# Side-chain replacements in a minibinder against a CHRD domain-containing protein

Target, a CHRD domain-containing protein from Candidatus Peregrinibacteria: MKRVQPFLISFSLLLLACSRTTVGVDSESIGEQVVPQVIPGPGPVEVPGHGQELWFAVGAMTGAPGVNANGVAQAHYLEDGTGIVTVQLNIERAPEGSFFEAWLVSPSGRISLGHLRTPFGDVRHSLKYLEKQDVRSYGKLEVTRELDDGNAAPGVVVAEAMLKERNR

Starting minibinder, 78 residues: QVLLYFLQEIYNYIVIVENYIDDPEEGRKHLKKYKKNFPFIEKVYLKNRGIDDDKEVRYYFKLALKILEAFLKFLEKQ

The site centred on target strands bearing V58, A60, N70, V72, Q74, Q88 and N90. Helix 1 of the starting binder lay across these, and the following loop reached target R166. Helix 2 ran past target N68 toward the loops carrying E92, R93, D122 and V123.

All structures and binding effects described here were computed with a model, not measured. Each step was applied to, and compared with, the best design up to that point, called the parent.

## Step 1. E9P

E9P gave a far poorer predicted binder. In helix 1, E9 had donated its side chain to a hydrogen bond with target N90, whereas proline kept no stable contact. The binder shifted, and its N19 lost target V58 and R166 while its I41 lost target V123. Proline lacks the backbone NH that a helix needs, so distortion probably compounded the missing bond.

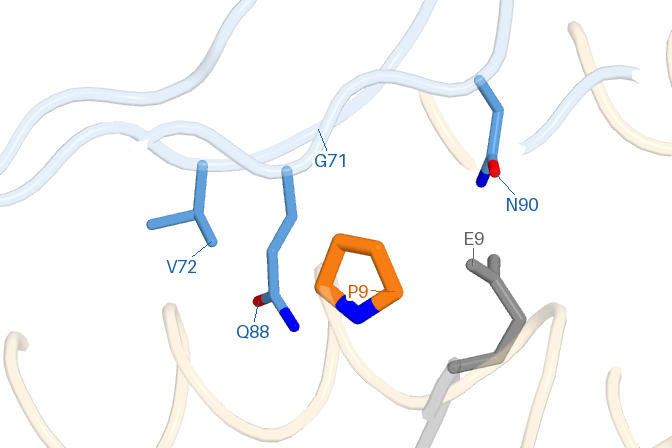
E9P near target V72, Q88 and N90, with the old binder overlaid on the new pose (old side chain gray, new one orange, target residues blue). Each close-up shows one of several predicted models, with close polar atoms joined by dashes; the description keeps to bonds found in a majority of the models.

## Step 2. E18N

With E18N, predicted affinity was essentially unchanged. E18, in helix 1, had only grazed target Q5, L8, P40 and R166. Asparagine rested against target P40 and hydrogen-bonded to its backbone, but this brought no clear benefit, perhaps because such a bond merely replaces one to water. The parent was retained.

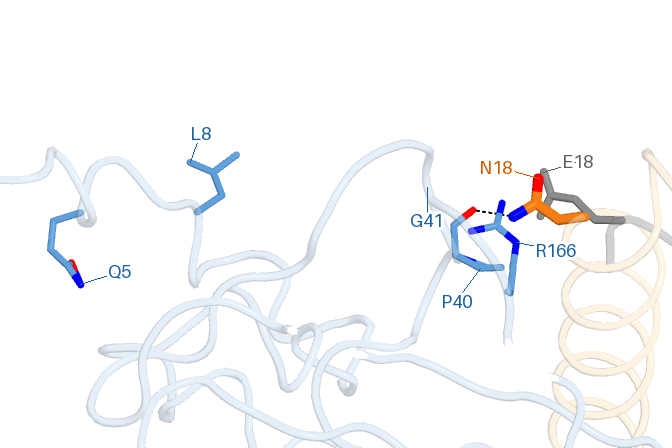
E18N beside target Q5, L8, P40 and R166.

## Step 3. I10Q/E18K/Y20F

Predicted affinity decreased sharply with I10Q/E18K/Y20F, and the complex could not be modelled reliably. All three positions lay in helix 1. I10 had no persistent target contact, E18 was peripheral, and Y20 only brushed target V58 and G59. These faint contacts did not explain the loss, and no single replacement could be blamed.

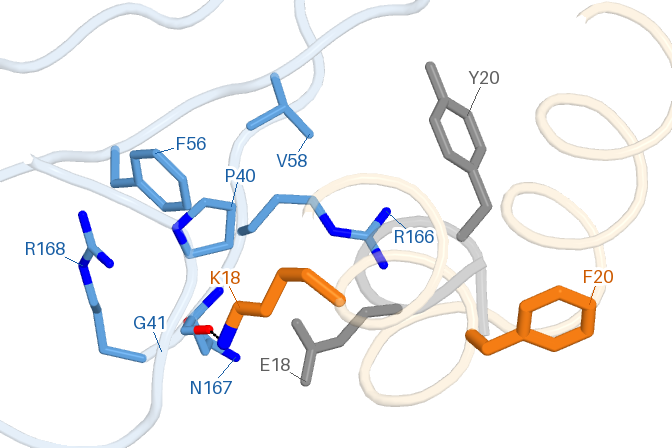
E18K and Y20F with target P40, F56, V58 and R166.

## Step 4. Y45V

The Y45V variant was a poorer predicted binder. From helix 2, Y45 had lain against target D122 and V123, but the shorter valine scarcely reached V123. Binder V44 and K47 also lost their contacts with target E92, and binder N48 its hydrogen bond to the target D122 backbone. The large ring apparently helped seat this whole end of the helix.

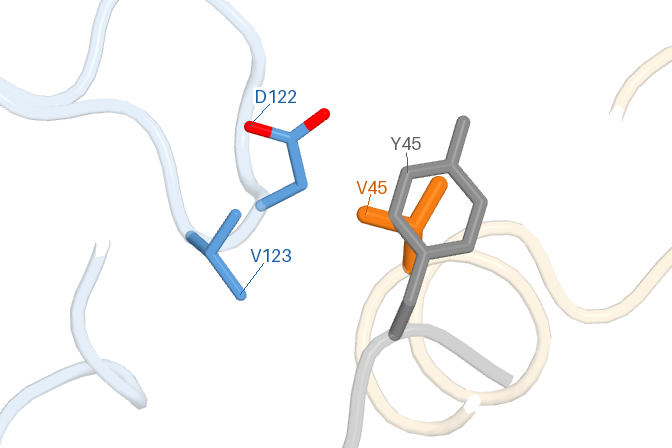
Y45V opposite target D122 and V123.

## Step 5. N48K

Predicted affinity was lower after N48K. N48, in helix 2, had contacted target R93 and D122 and made backbone-mediated hydrogen bonds with both, while lysine only skimmed target E92. The binder moved, gaining contacts with target N90 and N70 but losing others with Q74, V72 and N68. A long cationic side chain was probably ill suited to a place beside target R93.

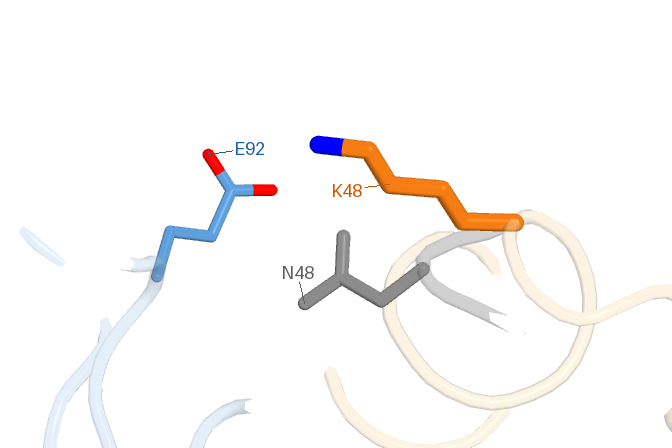
N48K and target E92, with the old binder overlaid on the new pose.

## Step 6. L4I/N37H/F71Y

L4I/N37H/F71Y produced a much poorer predicted binder with no dependable placement on the target. Of the three original residues, only N37 in helix 2 had been well engaged, touching target N68 and hydrogen-bonding to the A69 backbone. L4 in helix 1 had just reached target R124, and F71 in helix 3 had no lasting contact. Crowding by histidine was plausible but was not tested alone.

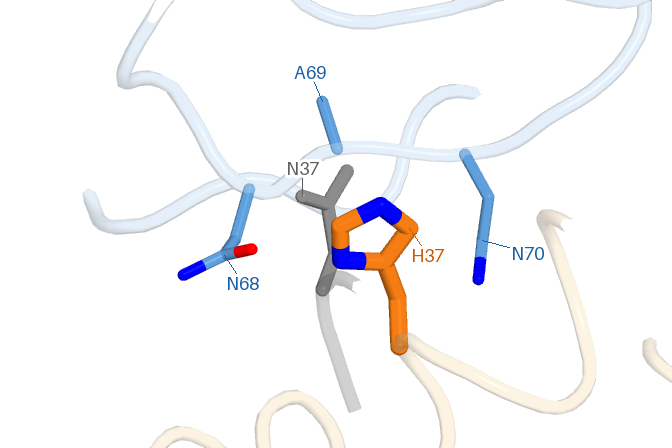
N37H beside target N68, A69 and N70.

## Step 7. Q1F/E9P/Y45H

For Q1F/E9P/Y45H, predicted affinity was far lower and the binding mode uncertain. The N-terminal Q1 had made only glancing contact with target R124, but the other replacements removed the side chains that engaged target N90, D122 and V123. E9P had been very damaging alone and could have sufficed here, leaving the effects of the other two unresolved.

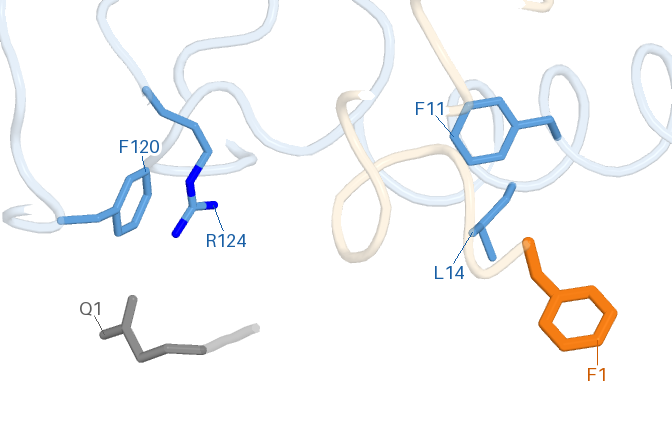
Q1F near target F11, L14, F120 and R124, with the variant overlaid on the parent's pose.

## Step 8. I16Y

I16Y greatly decreased predicted affinity, and no reliable complex emerged. I16 in helix 1 had nestled against target A60 and V72, a small nonpolar patch on the strands. Tyrosine probably needed more room than this patch offered and brought a hydroxyl into a hydrophobic contact.

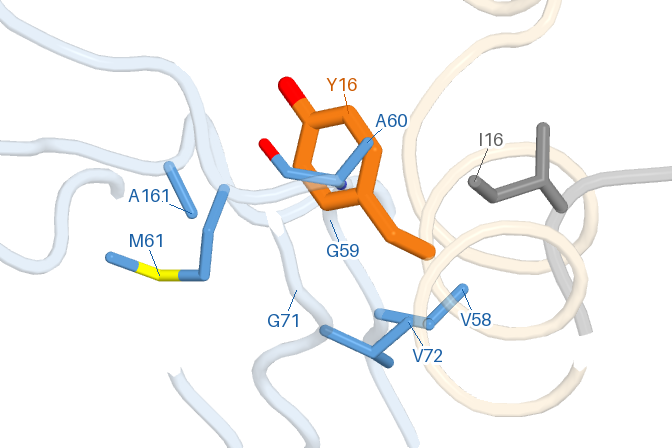
I16Y among target V58, A60, G71 and V72, with the variant overlaid on the parent's pose.

## Step 9. D22W

D22W made the design a far poorer predicted binder, without a well-defined position on the target. D22, in the loop after helix 1, had formed a salt bridge with target R166. Tryptophan removed the complementary charge and added considerable bulk, and either change may have unsettled this edge of the interface.

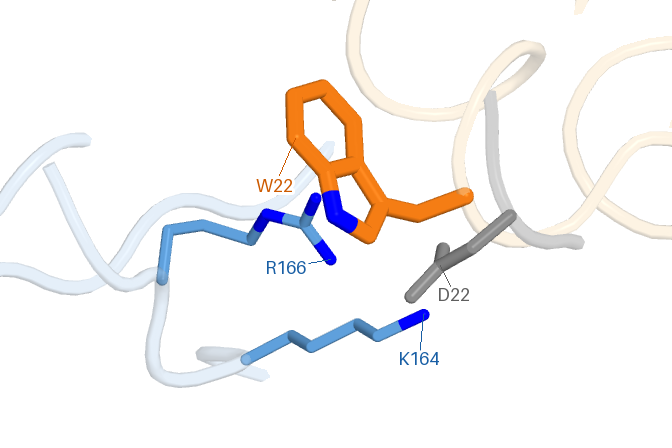
D22W near target K164 and R166, with the variant overlaid on the parent's pose.

## Step 10. I16A

Predicted affinity was much lower with I16A, for which the model found no convincing arrangement. Alanine was presumably too short to cover target A60 and V72 as isoleucine had. Together with I16Y, this suggested that the patch required a closely fitted, medium-sized hydrophobic side chain.

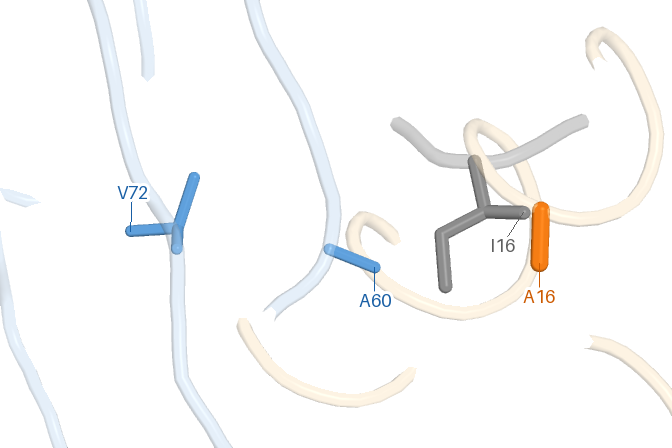
I16A opposite target A60 and V72.

## Step 11. Y45N

Y45N caused a large decrease in predicted affinity and left the binder's placement unresolved. Asparagine, small and polar, was unlikely to reproduce the broad contact of tyrosine with target D122 and V123. Valine may have cost less because it retained some nonpolar surface, although neither matched the ring.

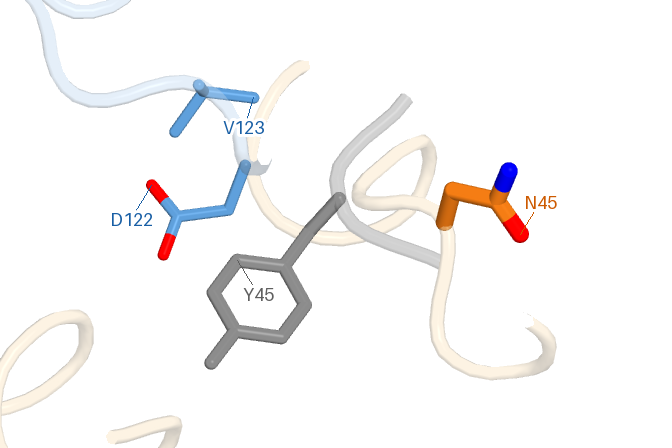
Y45N beside target D122 and V123, with the variant overlaid on the parent's pose.

## Step 12. K47F

The K47F variant was a far poorer predicted binder and could not be docked with confidence. K47 in helix 2 had been paired with target E92 in a salt bridge. Phenylalanine offered that carboxylate neither a charge nor a hydrogen-bond donor, which probably accounted for the loss.

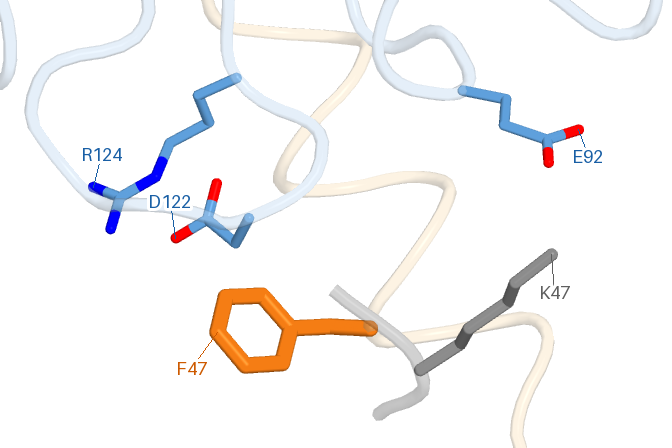
K47F near target E92, D122 and R124, with the variant overlaid on the parent's pose.

## Step 13. I10V/E18W/N37S

I10V/E18W/N37S gave a better predicted binder. V10, like I10, had no consistent target contact. W18 replaced a marginally engaged glutamate with a broad ring set against the nonpolar target residues L8, I39 and P40. S37 preserved the contact with target N68 and exchanged the hydrogen bond to the A69 backbone for one to N70. Added hydrophobic burial was a plausible cause, but none of the replacements was isolated. All three were carried into the new parent.

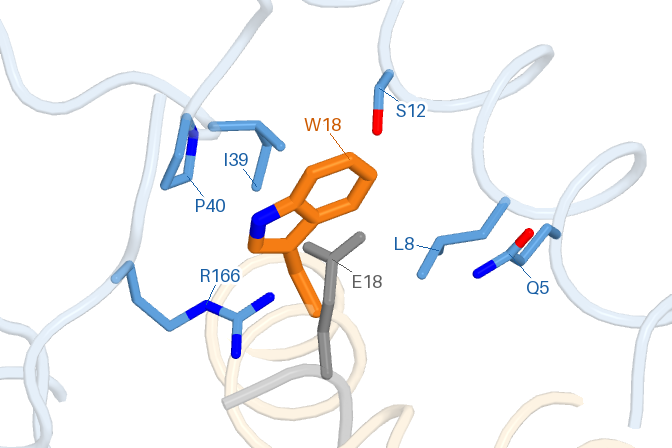
E18W with target L8, I39, P40 and R166.

## Step 14. N48D

Predicted affinity increased with N48D. Aspartate turned the contact with target R93 into a salt bridge, stayed against D122, and hydrogen-bonded to the backbone of V123 instead of D122. Binder S37 lost target N68, and binder I41 lost target V123. The charge pair apparently outweighed these losses, in keeping with the opposite result for lysine. This variant became the parent.

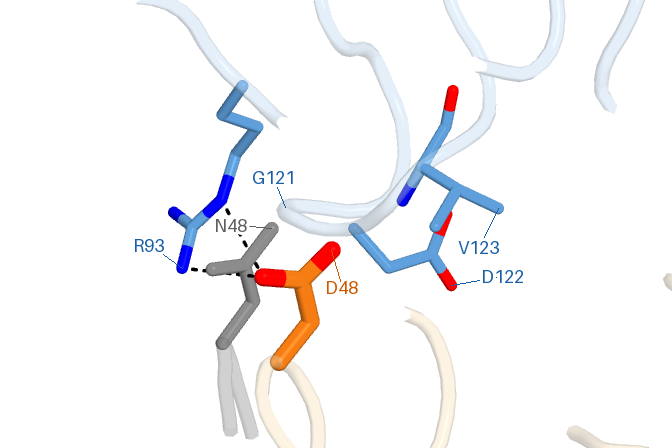
N48D among target R93, G121, D122 and V123.

## Step 15. N19A

After N19A, predicted affinity was higher. N19 in helix 1 had touched and hydrogen-bonded to both target V58 and R166, whereas alanine kept only a nonpolar contact with V58. The binder repositioned, bringing its V15 to target V58, S37 back to target N68 and R49 to target D122, while its Y5 left target V123. A small, helix-favouring residue may have allowed a closer fit worth more than the hydrogen bonds. The replacement was carried forward.

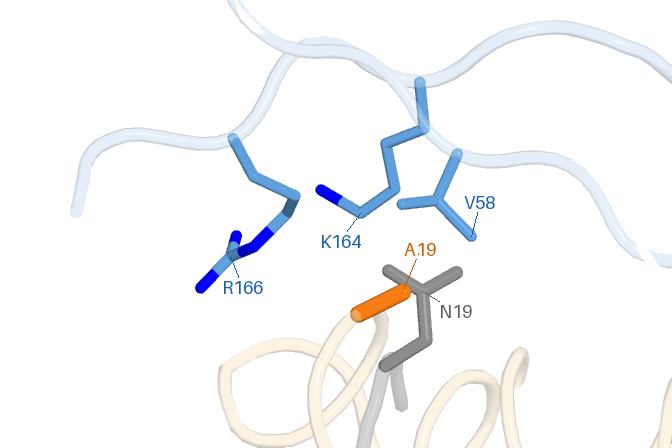
N19A near target V58, K164 and R166.

## Step 16. S37I

S37I yielded a much poorer predicted binder, with no trustworthy model of the complex. Serine had sat against target N68 and hydrogen-bonded to N70. The branched isoleucine side chain could not make that bond and may have crowded this polar spot, which had accommodated both asparagine and serine.

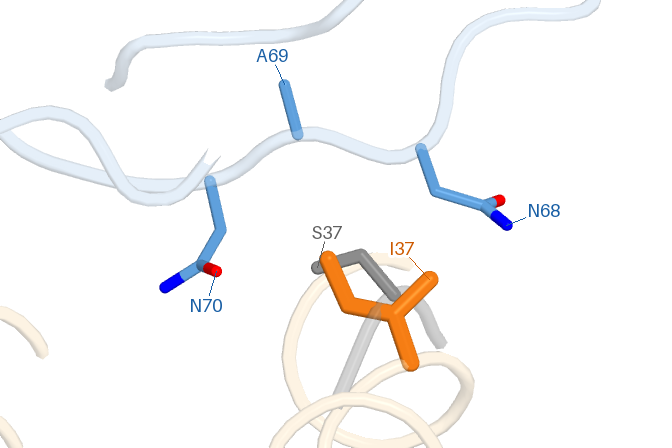
S37I beside target N68, A69 and N70.

## Step 17. V15I

V15I left predicted affinity about the same. V15 in helix 1 had contacted target P40, V58 and V72, and isoleucine retained the two valines. Binder W18 gained target F56, while binder R49 lost target D122. The extra methylene seemed to be tolerated without improving the fit, and the parent was kept.

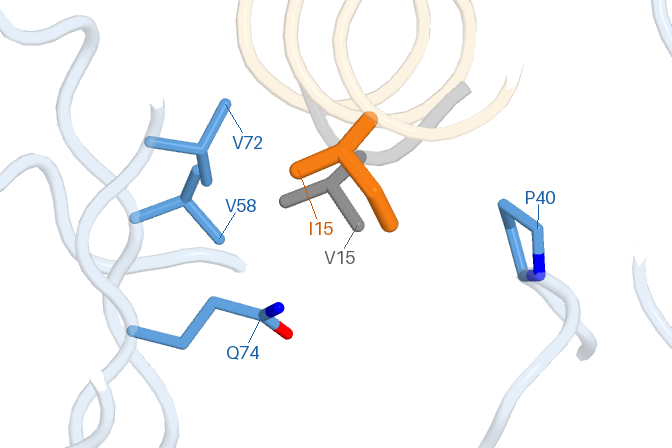
V15I among target P40, V58, V72 and Q74.

## Step 18. F38N

Predicted affinity showed little change with F38N. In helix 2, F38 had hardly reached target N70, to which asparagine formed a hydrogen bond. Binder W18 gained target F56, V58 and R166, but binder E9 lost its bond to target N90 and binder V15 its contact with V58. Gains and losses may have cancelled, and the replacement was not adopted.

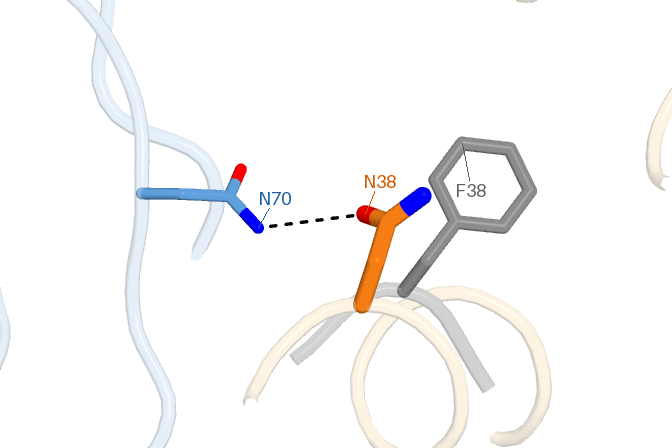
F38N and target N70.

## Final design and requirements of the site

The best design came from step 15 and carried I10V/E18W/N19A/N37S/N48D. It was a far better predicted binder than the starting design, with a confidently modelled interface.

Final sequence: QVLLYFLQEVYNYIVIVWAYIDDPEEGRKHLKKYKKSFPFIEKVYLKDRGIDDDKEVRYYFKLALKILEAFLKFLEKQ

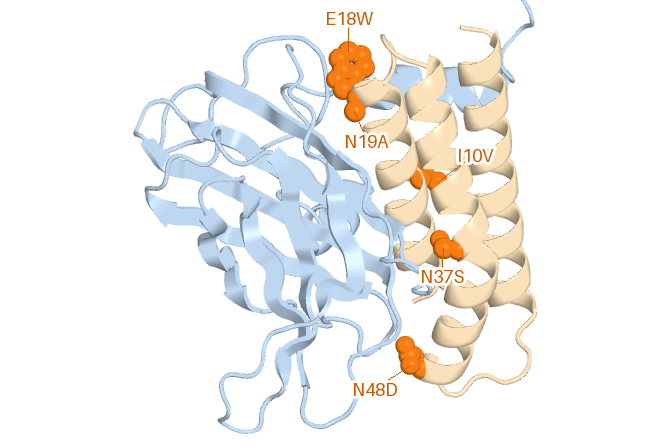
The final complex, with the target in pale blue, the binder in pale orange and side chains that differ from the start as orange spheres.

Along binder helix 1, the predictions favoured closely fitted nonpolar side chains over target V58, A60 and V72: valine or isoleucine at 15, isoleucine at 16 and alanine at 19. Tryptophan at 18 lay against target P40 and G41 in the final model, though its benefit was seen only in combination. On helix 2, the predictions favoured a large ring at 45 against target D122 and V123, and a small polar residue at 37 beside target N68 and N70.

Around these contacts, the favoured binder matched the target's charges, with D22 facing target R166, K47 facing target E92 and D48 facing target R93. It also kept E9 hydrogen-bonded to target N90.

The predictions argued against proline within helix 1, a much larger or smaller residue at 16, a small one at 45, isoleucine at 37, lysine at 48, and aromatic rings in place of the salt bridges at 22 and 47. New hydrogen bonds from peripheral positions 18 and 38 did not by themselves raise predicted affinity.